Our target is a DUF2442 domain-containing protein from Gammaproteobacteria, possibly just one domain of it: MKLKCFEHLEGYRFMLTFENGEIKQADLQELIGAYVAPDALSTARINPEWECLEFNDGMVDIEPKTLYRYATAAESRQAA

The binder is a nanobody, and it starts out as: EVQLVESGGGLVQAGGSLRLSCAASGRTFSISRVGWFRQAPGKERTFVARIRWGSGSTYYADSVKGRFTISRDNAKNTVYLQMNSLKPEDTAIYYCAARGNDEYAVVYAYWGQGTQVTVSS

Here is the predicted structure of the unmutated complex.
């Protein structure tokens, strides 16, 4: 599973597009909030070789499979 | 727990080479990746290179790509950073760091003490 693109919405919320065509909205605060300050969210990028979402020049990075599982779980909590 | 010990730092002239070692001990089966980071005087710690423990896939910062090579010796639980064509701007304390394989791990939780690399012009 790889991350194709992303859009930073507001706060820690991101719109995530995966290579399988799925689009998921997730609040990443629980995953990265202890490590990425709000003003550092603008450092978000997709790593060109590993295709993970990373922050702070790679000090924080999220494996695409982890991101997919987290976003899927977040959708379930929001729907409930 | 994982413990990491760096070695191989020192003083070298510009254009020279050094090889850093990072020996891992403890629960090494729980490591998912190892990275090298560096901190120059008065600056923040920055990423240098990383390697996935299982697959061996690598990634490099643009500033070192083509000059540095990260590798792993499976038999020794040791990760190396071969640094070639060294420049004065490579002067820093170099740290190795490891990330566990916990489901939602996103940071390097285990850090070595650092080894000084000084490149003279």
């Amino acid at each position: 599973m790889k991350l194709k693109c992303f859009e930073h919405l507001e706060g820690y919320r991101f719109m995530l597009t995966f290579e399988n065509g799925e689009i998921k909205q997730a609040d990443l605060q629980e995953l990265i909030g202890a490590y990425v300050a709000p003003d550092a969210l603008s450092t978000a990028r997709i790593n060109p070789e590993w295709e993970c979402l990373e922050f702070n020049d790679g000090m924080v990075d999220i494996e695409p499979k982890t991101l997919y599982r987290y976003a899927t779980a977040a959708e379930s909590r929001q729907a409930a | 727990e994982v413990q990491l010990v760096e070695s191989g730092g020192g003083l070298v002239q510009a254009g020279g080479s050094l090889r850093l070692s990072c020996a891992a001990s403890g629960r090494t089966f729980s490591i998912s990746r190892v990275g090298w980071f560096r901190q120059a005087p008065g600056k923040e710690r920055t990423f240098v290179a990383r390697i996935r423990w299982g697959s061996g896939s690598t990634y490099y910062a643009d500033s070192v790509k083509g000059r540095f090579t990260i590798s792993r010796d499976n038999a020794k639980n040791t990760v190396y950073l071969q640094m070639n064509s060294l420049k004065p701007e490579d002067t820093a304390i170099y740290y190795c760091a490891a990330r566990g394989n916990d489901e939602y791990a996103v940071v390097y939780a285990y850090w070595g003490q650092g080894t000084q690399v000084t490149v003279s012009s």

Both chains are numbered sequentially, with no antibody scheme. Every structure and binding effect here is computed, so however plausible, it remains a prediction.

Let's look at the site. The target offers an acidic patch, Glu54, Asp61 and Glu63, near a loop bearing Trp50. The nanobody meets it with Arg33 from CDR1, Arg50 and Arg52 from CDR2, and Arg99 from CDR3. Further along CDR3, Tyr104 and Val106 cover a largely hydrophobic surface formed by the target's Leu31, Tyr35, Val60, Ile62 and Tyr70, while framework residues rest on its Met59. Mutations are always in the nanobody, and each mutant is compared with the baseline, the best design so far.

We begin with Arg33Asn, Arg50Tyr, Arg52Asn and Tyr59Arg. The arginines lie against the target's Trp50 and form salt bridges to its acids, and Tyr59 lies along its Asn47 to Trp50. Predicted affinity is far lower, and the nanobody cannot be placed reliably. Stripping charge from opposite the acidic patch is a likely cause, though no single mutation can be blamed.

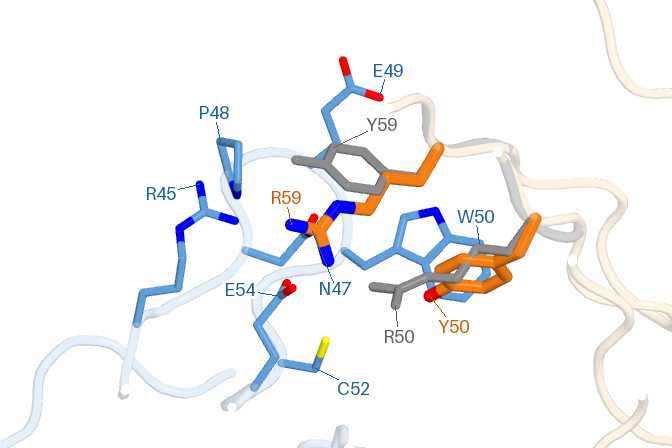
Tyr59Arg and Arg50Tyr, overlaid on the earlier pose near the target's Asn47, Trp50 and Glu54, with old side chains gray, new ones orange and target residues blue. Each close-up shows one of several predicted models, with close polar atoms joined by dashes; a bond that most other predictions lack is treated as absent in the text.

Now take Ser32Asp, Arg33Gln, Arg99Lys and Val107Ile. Ser32 has no steady partner, both arginines pair with the target's Asp61 and Glu63, and Val107 touches its Tyr35. This mutant is predicted to bind worse. Ile107 keeps its contact, but Gln33 holds only Trp50, Lys99 pairs only with Asp61, and Asp32 sits near the like-charged Glu63. The lost salt bridges probably matter.

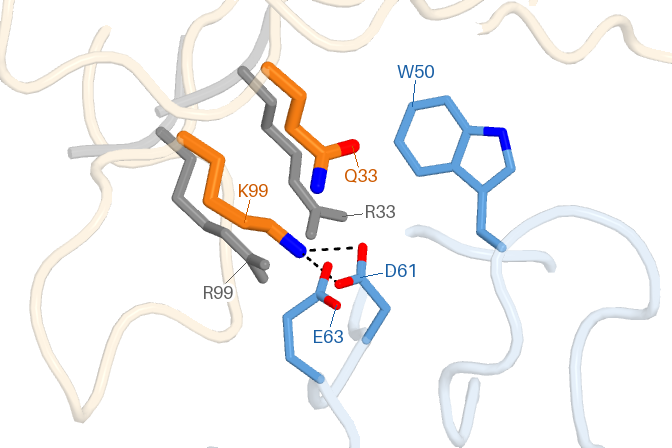
Arg33Gln and Arg99Lys with the target's Trp50, Asp61 and Glu63.

Next come Tyr59Thr in CDR2 and Glu103Leu in CDR3. The tyrosine hydrogen-bonds to the target's Asn47, and the glutamate forms a salt bridge with its Arg69. Predicted affinity is higher, and both mutations enter the baseline. Thr59 still touches Asn47 and Trp50, and the nanobody's Ser57 gains a hydrogen bond to Trp50. Leu103 keeps a backbone bond to the target's Thr66 and nestles against Thr66 and Arg69. Nonpolar contact may be worth more there than an exposed ion pair.

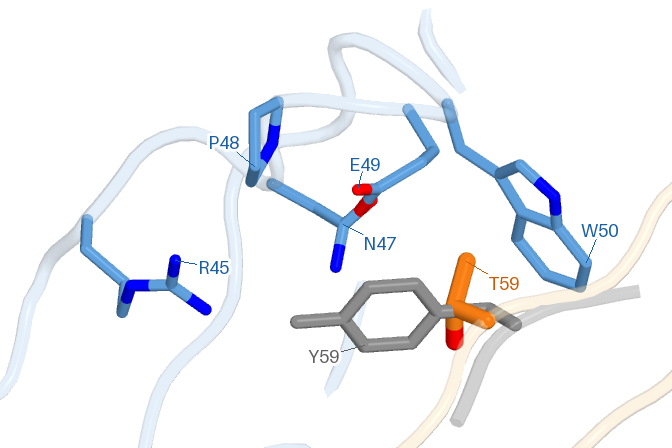
Tyr59Thr beside the target's Asn47, Glu49 and Trp50.

What happens with Leu103Asn alone, replacing the side chain that leans on the target's Thr66 and Arg69? It is predicted to destabilize the complex. Residue 103 now has backbone hydrogen bonds to both but loses the snug fit, which suggests that leucine's nonpolar surface contributes.

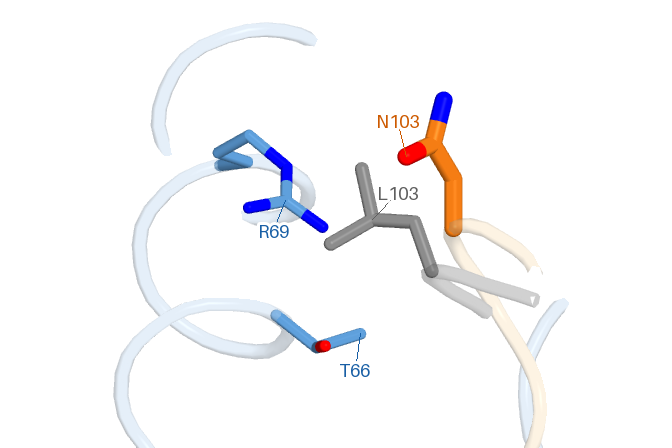
Leu103Asn with the target's Thr66 and Arg69.

Ile51Glu and Tyr108Phe change residues that only graze the target, at Trp50 and around Met59 respectively. Predicted affinity is essentially unchanged, and the baseline stays. Both new residues remain peripheral. Elsewhere, Thr59 gains a hydrogen bond to the target's Glu49 while Leu103 loosens, and these may offset each other.

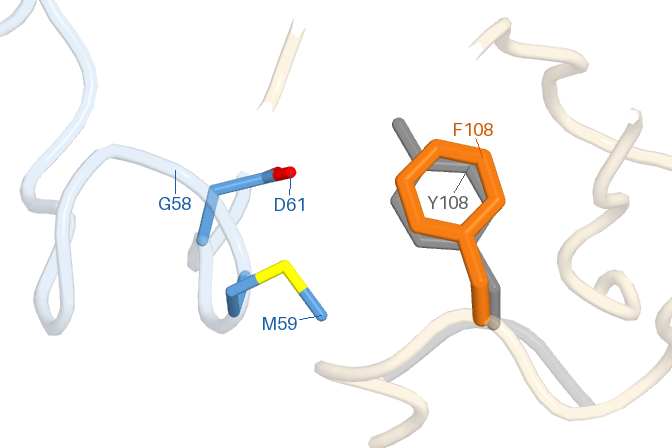
Tyr108Phe near the target's Gly58, Met59 and Asp61.

Staying in CDR3, we have Arg99Leu with Ala105Ser. Arg99 binds the target's Asp61 through a salt bridge and a hydrogen bond to its backbone, while Ala105 just brushes it. The pair is predicted to bind worse. Leu99 rests against Asp61, Tyr108 gains a hydrogen bond to it, and Leu103 loses hold of the target's Thr66. In this setting, the new contacts apparently do not cover the losses.

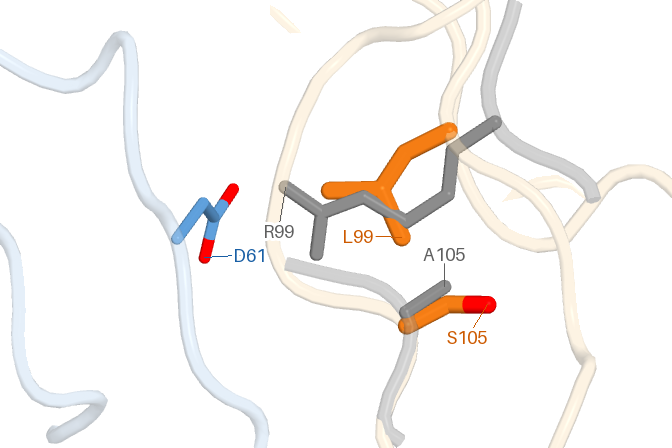
Arg99Leu and Ala105Ser around the target's Asp61.

Ala105Ser also appears with Arg52Lys, which replaces an arginine lying on the target's Trp50 and paired with its Glu63. Predicted affinity is lower. Ser105 remains marginal, and Lys52 keeps Trp50 but misses Glu63 in this model, which may explain the drop.

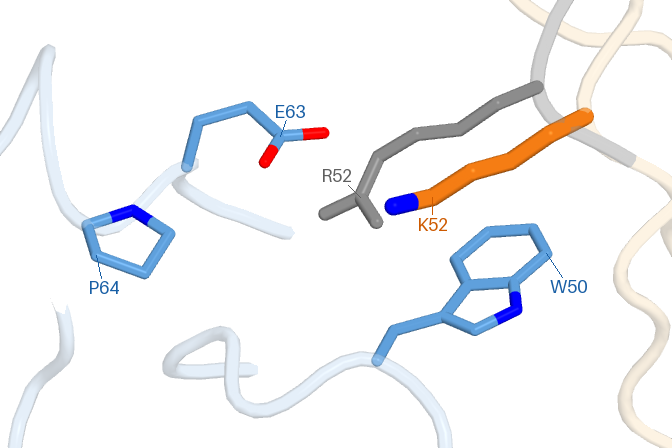
Arg52Lys with the target's Trp50, Glu63 and Pro64.

Consider Arg33Tyr and Tyr104Met. Arg33 spans the target's Trp50, Asp61 and Glu63, and Tyr104 fits against its Leu31, Thr66 and Tyr70. The mutant is predicted to bind far worse. Tyr33 keeps Trp50 and hydrogen-bonds to Asp61 but cannot form salt bridges, while Met104 loses Thr66. Weakening two separate parts of the interface may account for the size of the effect.

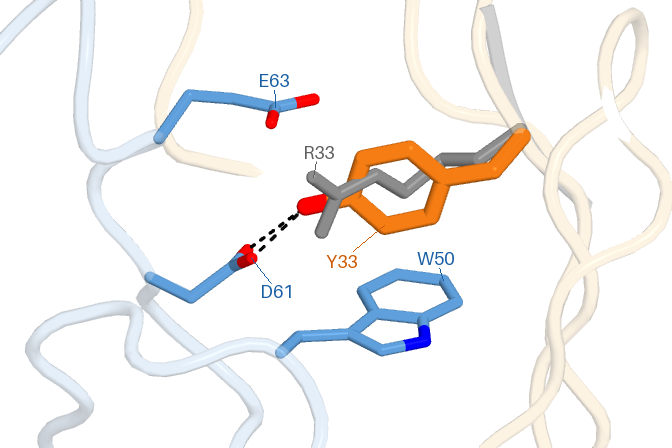
Arg33Tyr facing the target's Trp50, Asp61 and Glu63.

Arg33Ile changes that same arginine, with its ring contact and salt bridges, by itself. Predicted affinity is lower. Isoleucine still touches the target's Trp50 but offers Asp61 and Glu63 nothing, so covering the ring seems to be only part of the job.

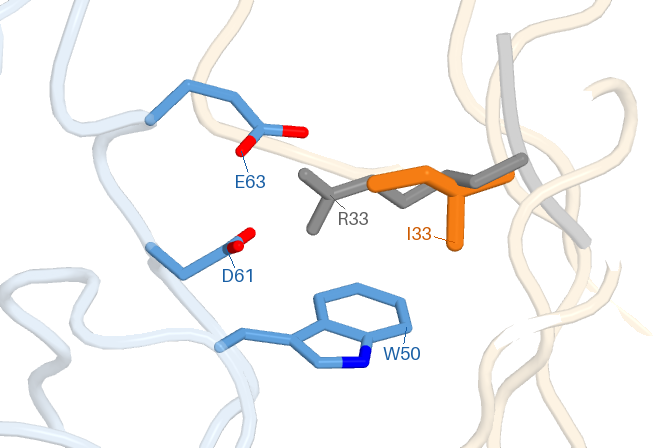
Arg33Ile with the target's Trp50, Asp61 and Glu63.

Now we combine Arg50Gln, Ile51Val, Val106Ala and Val107Thr. Arg50 pairs with the target's Glu54 and Asp61, and Ile51 is peripheral. Val106 sits among its Leu31, Tyr35, Val60 and Ile62, with Val107 also on Tyr35. The set is predicted to destabilize the complex severely, and no trustworthy binding mode emerges. Lost charge and reduced hydrophobic contact could both be responsible.

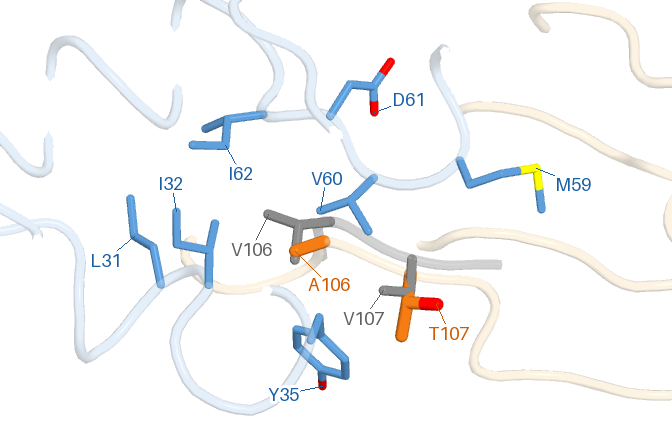
Val106Ala and Val107Thr near the target's Leu31, Tyr35, Val60 and Ile62.

Arg33Leu takes us back to the CDR1 arginine that engages the target's Trp50, Asp61 and Glu63. It is predicted to bind far worse. Leucine keeps only Trp50, and although Arg99 picks up Glu63, Leu103 slips from the target's Thr66. The missing charge is again the likely problem, but the contacts do not clearly explain why leucine fares worse than isoleucine.

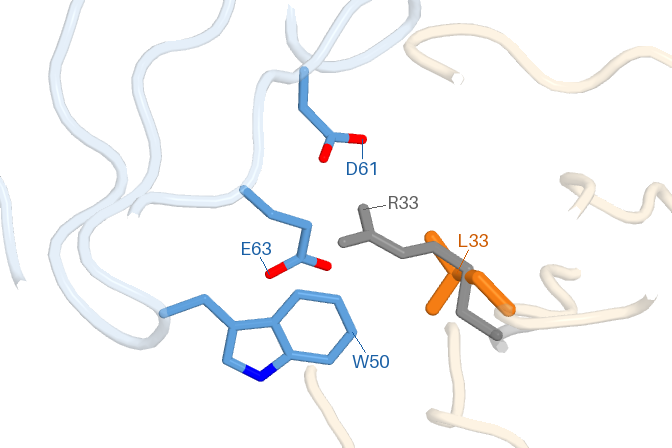
Arg33Leu against the target's Trp50, Asp61 and Glu63.

Here are Ser32Asp, Arg50Lys, Arg52Lys and Tyr108Phe together. Ser32 and Tyr108 make little contact, while the arginines flank the target's Trp50, with Arg50 bridging to Glu54 and Asp61, and Arg52 to Glu63. Predicted affinity is higher, and all four are carried forward. Both lysines retain those contacts, Lys50 adds a hydrogen bond to the target's Gly58 backbone, and Thr59 gains bonds to its Asn47 and Glu49. This better CDR2 fit may outweigh having Asp32 near Glu63, though we cannot assign individual credit.

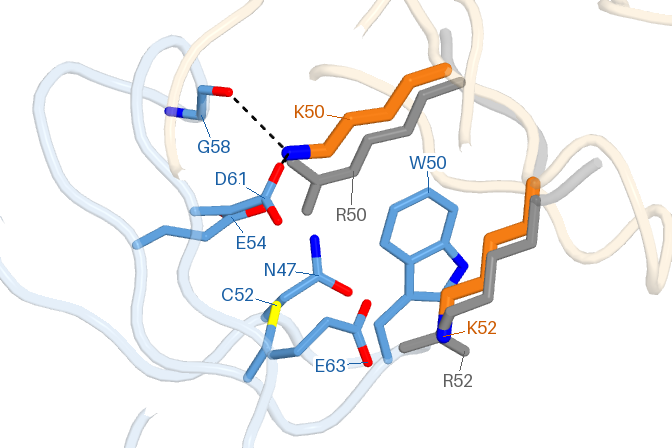
Arg50Lys and Arg52Lys among the target's Trp50, Glu54, Gly58, Asp61 and Glu63.

On this baseline we try Arg99Leu alone, removing the arginine bonded to the target's Asp61. It is predicted to stabilize the complex, and we keep it. Leu99 hardly reaches Asp61, but Arg33 takes over the hydrogen bond to that residue's backbone, and framework Phe47 gains a backbone bond to the target's Asp57. Perhaps Arg99 has become redundant. The same mutation lost earlier with Ala105Ser on another baseline, so context seems to matter.

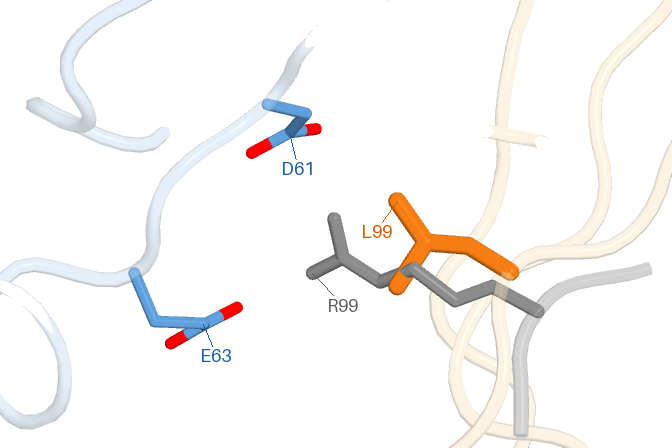
Arg99Leu near the target's Asp61 and Glu63.

Then come Trp53Leu and Ala105Ser. Trp53, in CDR2, has no lasting contact, and Ala105 only skims the target's Asp61. The mutant is predicted to bind better and becomes the baseline. Neither new residue gains a partner, although Leu99 settles onto Asp61 and Leu103 regains the target's Thr66. The effect may be indirect, since the mutated residues' own contacts do not explain it.

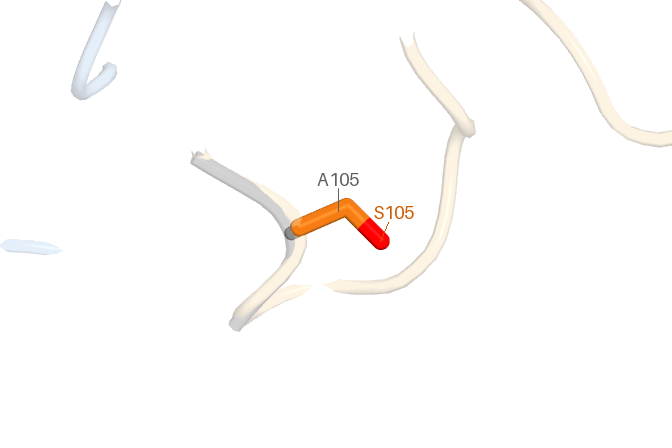
Ala105Ser, with no target residue close enough to be drawn.

Our next mutant carries Ile51Leu, Lys52Leu, Thr58Met and Leu103Tyr. Ile51 and Thr58 are marginal, Lys52 now touches just the target's Trp50, and Leu103 fits against its Lys65, Thr66 and Arg69. Predicted affinity is much lower. Leu52 keeps Trp50, but Tyr103 makes only glancing contact, and neighboring Tyr104 also loses Thr66. The ring may fit poorly against this helix, and losing a positive charge at 52 could add to the cost.

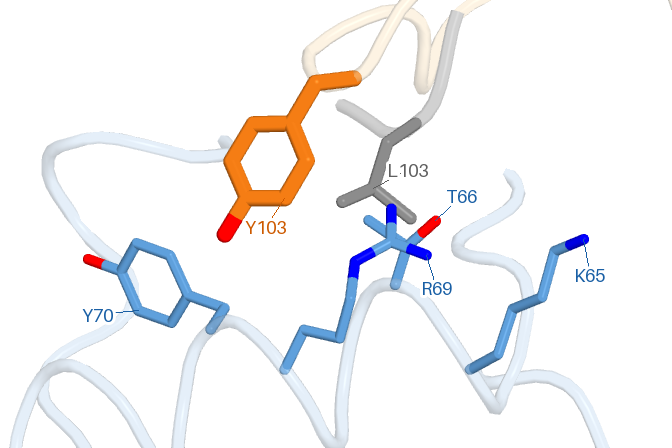
Leu103Tyr along the target's Lys65, Thr66, Arg69 and Tyr70.

Let's turn to Asp32Ser, Arg33Gln, Lys50Arg and Leu103Asp. Asp32 sits near the target's Glu63, Arg33 and Lys50 both engage its Trp50 and Asp61, and Leu103 lies on the helix. These are predicted to destabilize the complex greatly. Arg50 preserves the salt bridges, but Gln33 offers Asp61 only a hydrogen bond, and Asp103 trades its close fit for an ion pair with the target's Arg69. Those two changes look the likeliest causes, given the single mutants at 33 and 103.

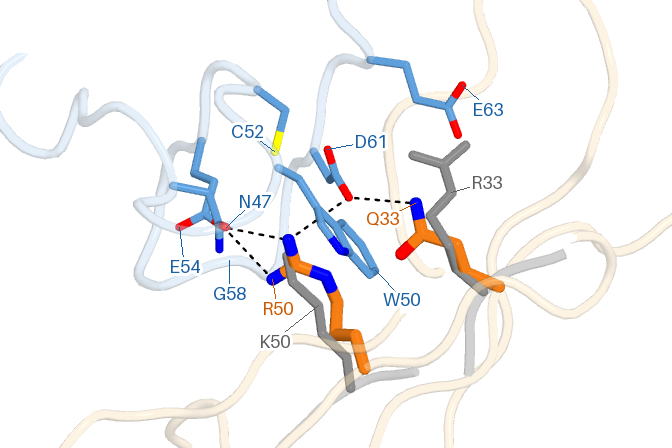
Lys50Arg and Arg33Gln with the target's Trp50, Glu54, Asp61 and Glu63.

Now take Ser57Gly, Leu103Arg, Tyr104Glu and Phe108Met. Ser57 hydrogen-bonds to the target's Trp50, Leu103 and Tyr104 cover the face around its Thr66, and Phe108 contacts its Met59 by both side chain and backbone. The mutant is predicted to bind far worse. Met108 preserves its contacts, but Gly57 loses the hydrogen bond, Arg103 keeps only its backbone bond, and Glu104 disengages. Charged side chains probably suit this largely nonpolar face badly.

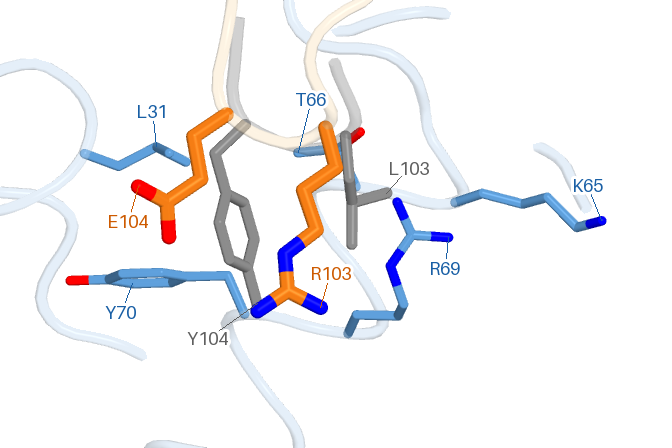
Leu103Arg and Tyr104Glu opposite the target's Leu31, Thr66, Arg69 and Tyr70.

With Leu99His and Phe108Pro, we replace the leucine resting on the target's Asp61 and the phenylalanine bonded to the backbone of its Met59. Predicted affinity is lower. Both new residues barely reach their partners, and the backbone bond at 108 disappears. Proline has no amide hydrogen and restricts the chain, which could explain that loss.

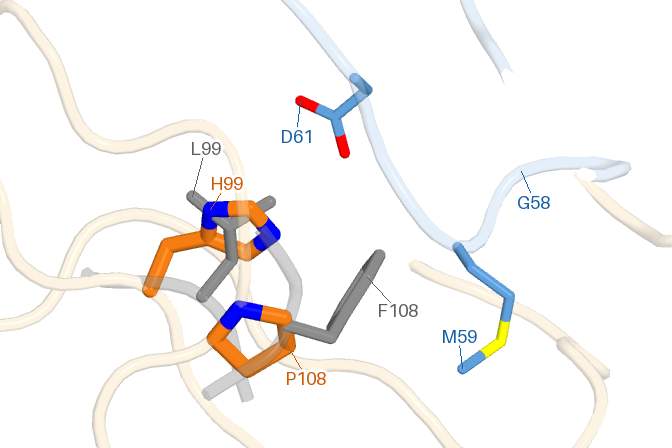
Phe108Pro and Leu99His near the target's Gly58, Met59 and Asp61.

Lys50Gly and Thr59Ser both shorten CDR2 side chains. Lys50 touches the target's Trp50 and pairs with its Glu54 and Asp61, and Thr59 hydrogen-bonds to its Asn47 and Glu49. Predicted affinity is far lower, with no dependable placement of the nanobody. The same happened in both other mutants lacking a positive residue at 50, which points to that charge, although it was never removed alone.

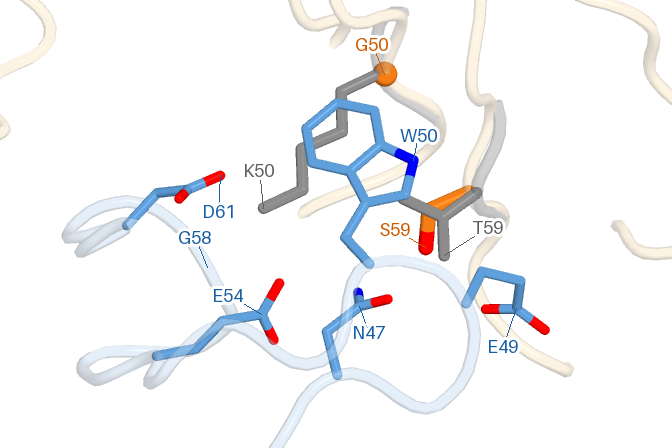
Thr59Ser and Lys50Gly, overlaid on the earlier pose near the target's Asn47, Glu49, Trp50, Glu54 and Asp61.

The best design overall therefore carries Ser32Asp, Arg50Lys, Arg52Lys, Trp53Leu, Tyr59Thr, Arg99Leu, Glu103Leu, Ala105Ser and Tyr108Phe. Its modelled interface is confident, and it is predicted to bind far better than the starting nanobody.

Here is its sequence: EVQLVESGGGLVQAGGSLRLSCAASGRTFSIDRVGWFRQAPGKERTFVAKIKLGSGSTTYADSVKGRFTISRDNAKNTVYLQMNSLKPEDTAIYYCAALGNDLYSVVFAYWGQGTQVTVSS

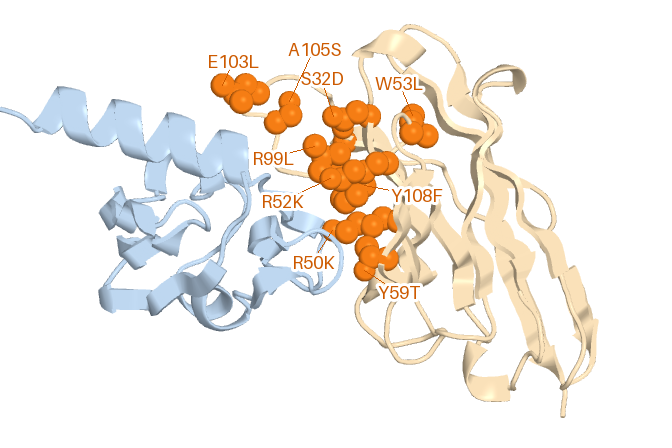
The final complex, with the target pale blue, the nanobody pale orange and side chains that differ from the start as orange spheres.

So what does this target want? The predictions favor long, positive side chains that can lie against its Trp50 beside the acidic patch: arginine at nanobody position 33, and lysine or arginine at 50 and, less certainly, 52. More charge is not always better, since leucine is favored at 99 once Arg33 can take over at the target's Asp61. The nanobody's Ser57 and Thr59 supply small hydrogen-bonding groups along the Trp50 loop.

On the other side, the predictions favor nonpolar contact: Leu103 against the target's Thr66 and Arg69, Tyr104 against its Leu31 and Tyr70, and Val106 and Val107 by its Tyr35, with backbone bonds from 106 and 108 to its Asp61 and Met59. They argue against neutral residues at 33 or 50, polar, charged or aromatic ones at 103, an acid at 104, and proline at 108. Only positions 33, 99 and 103 were changed alone, so the other preferences are more tentative.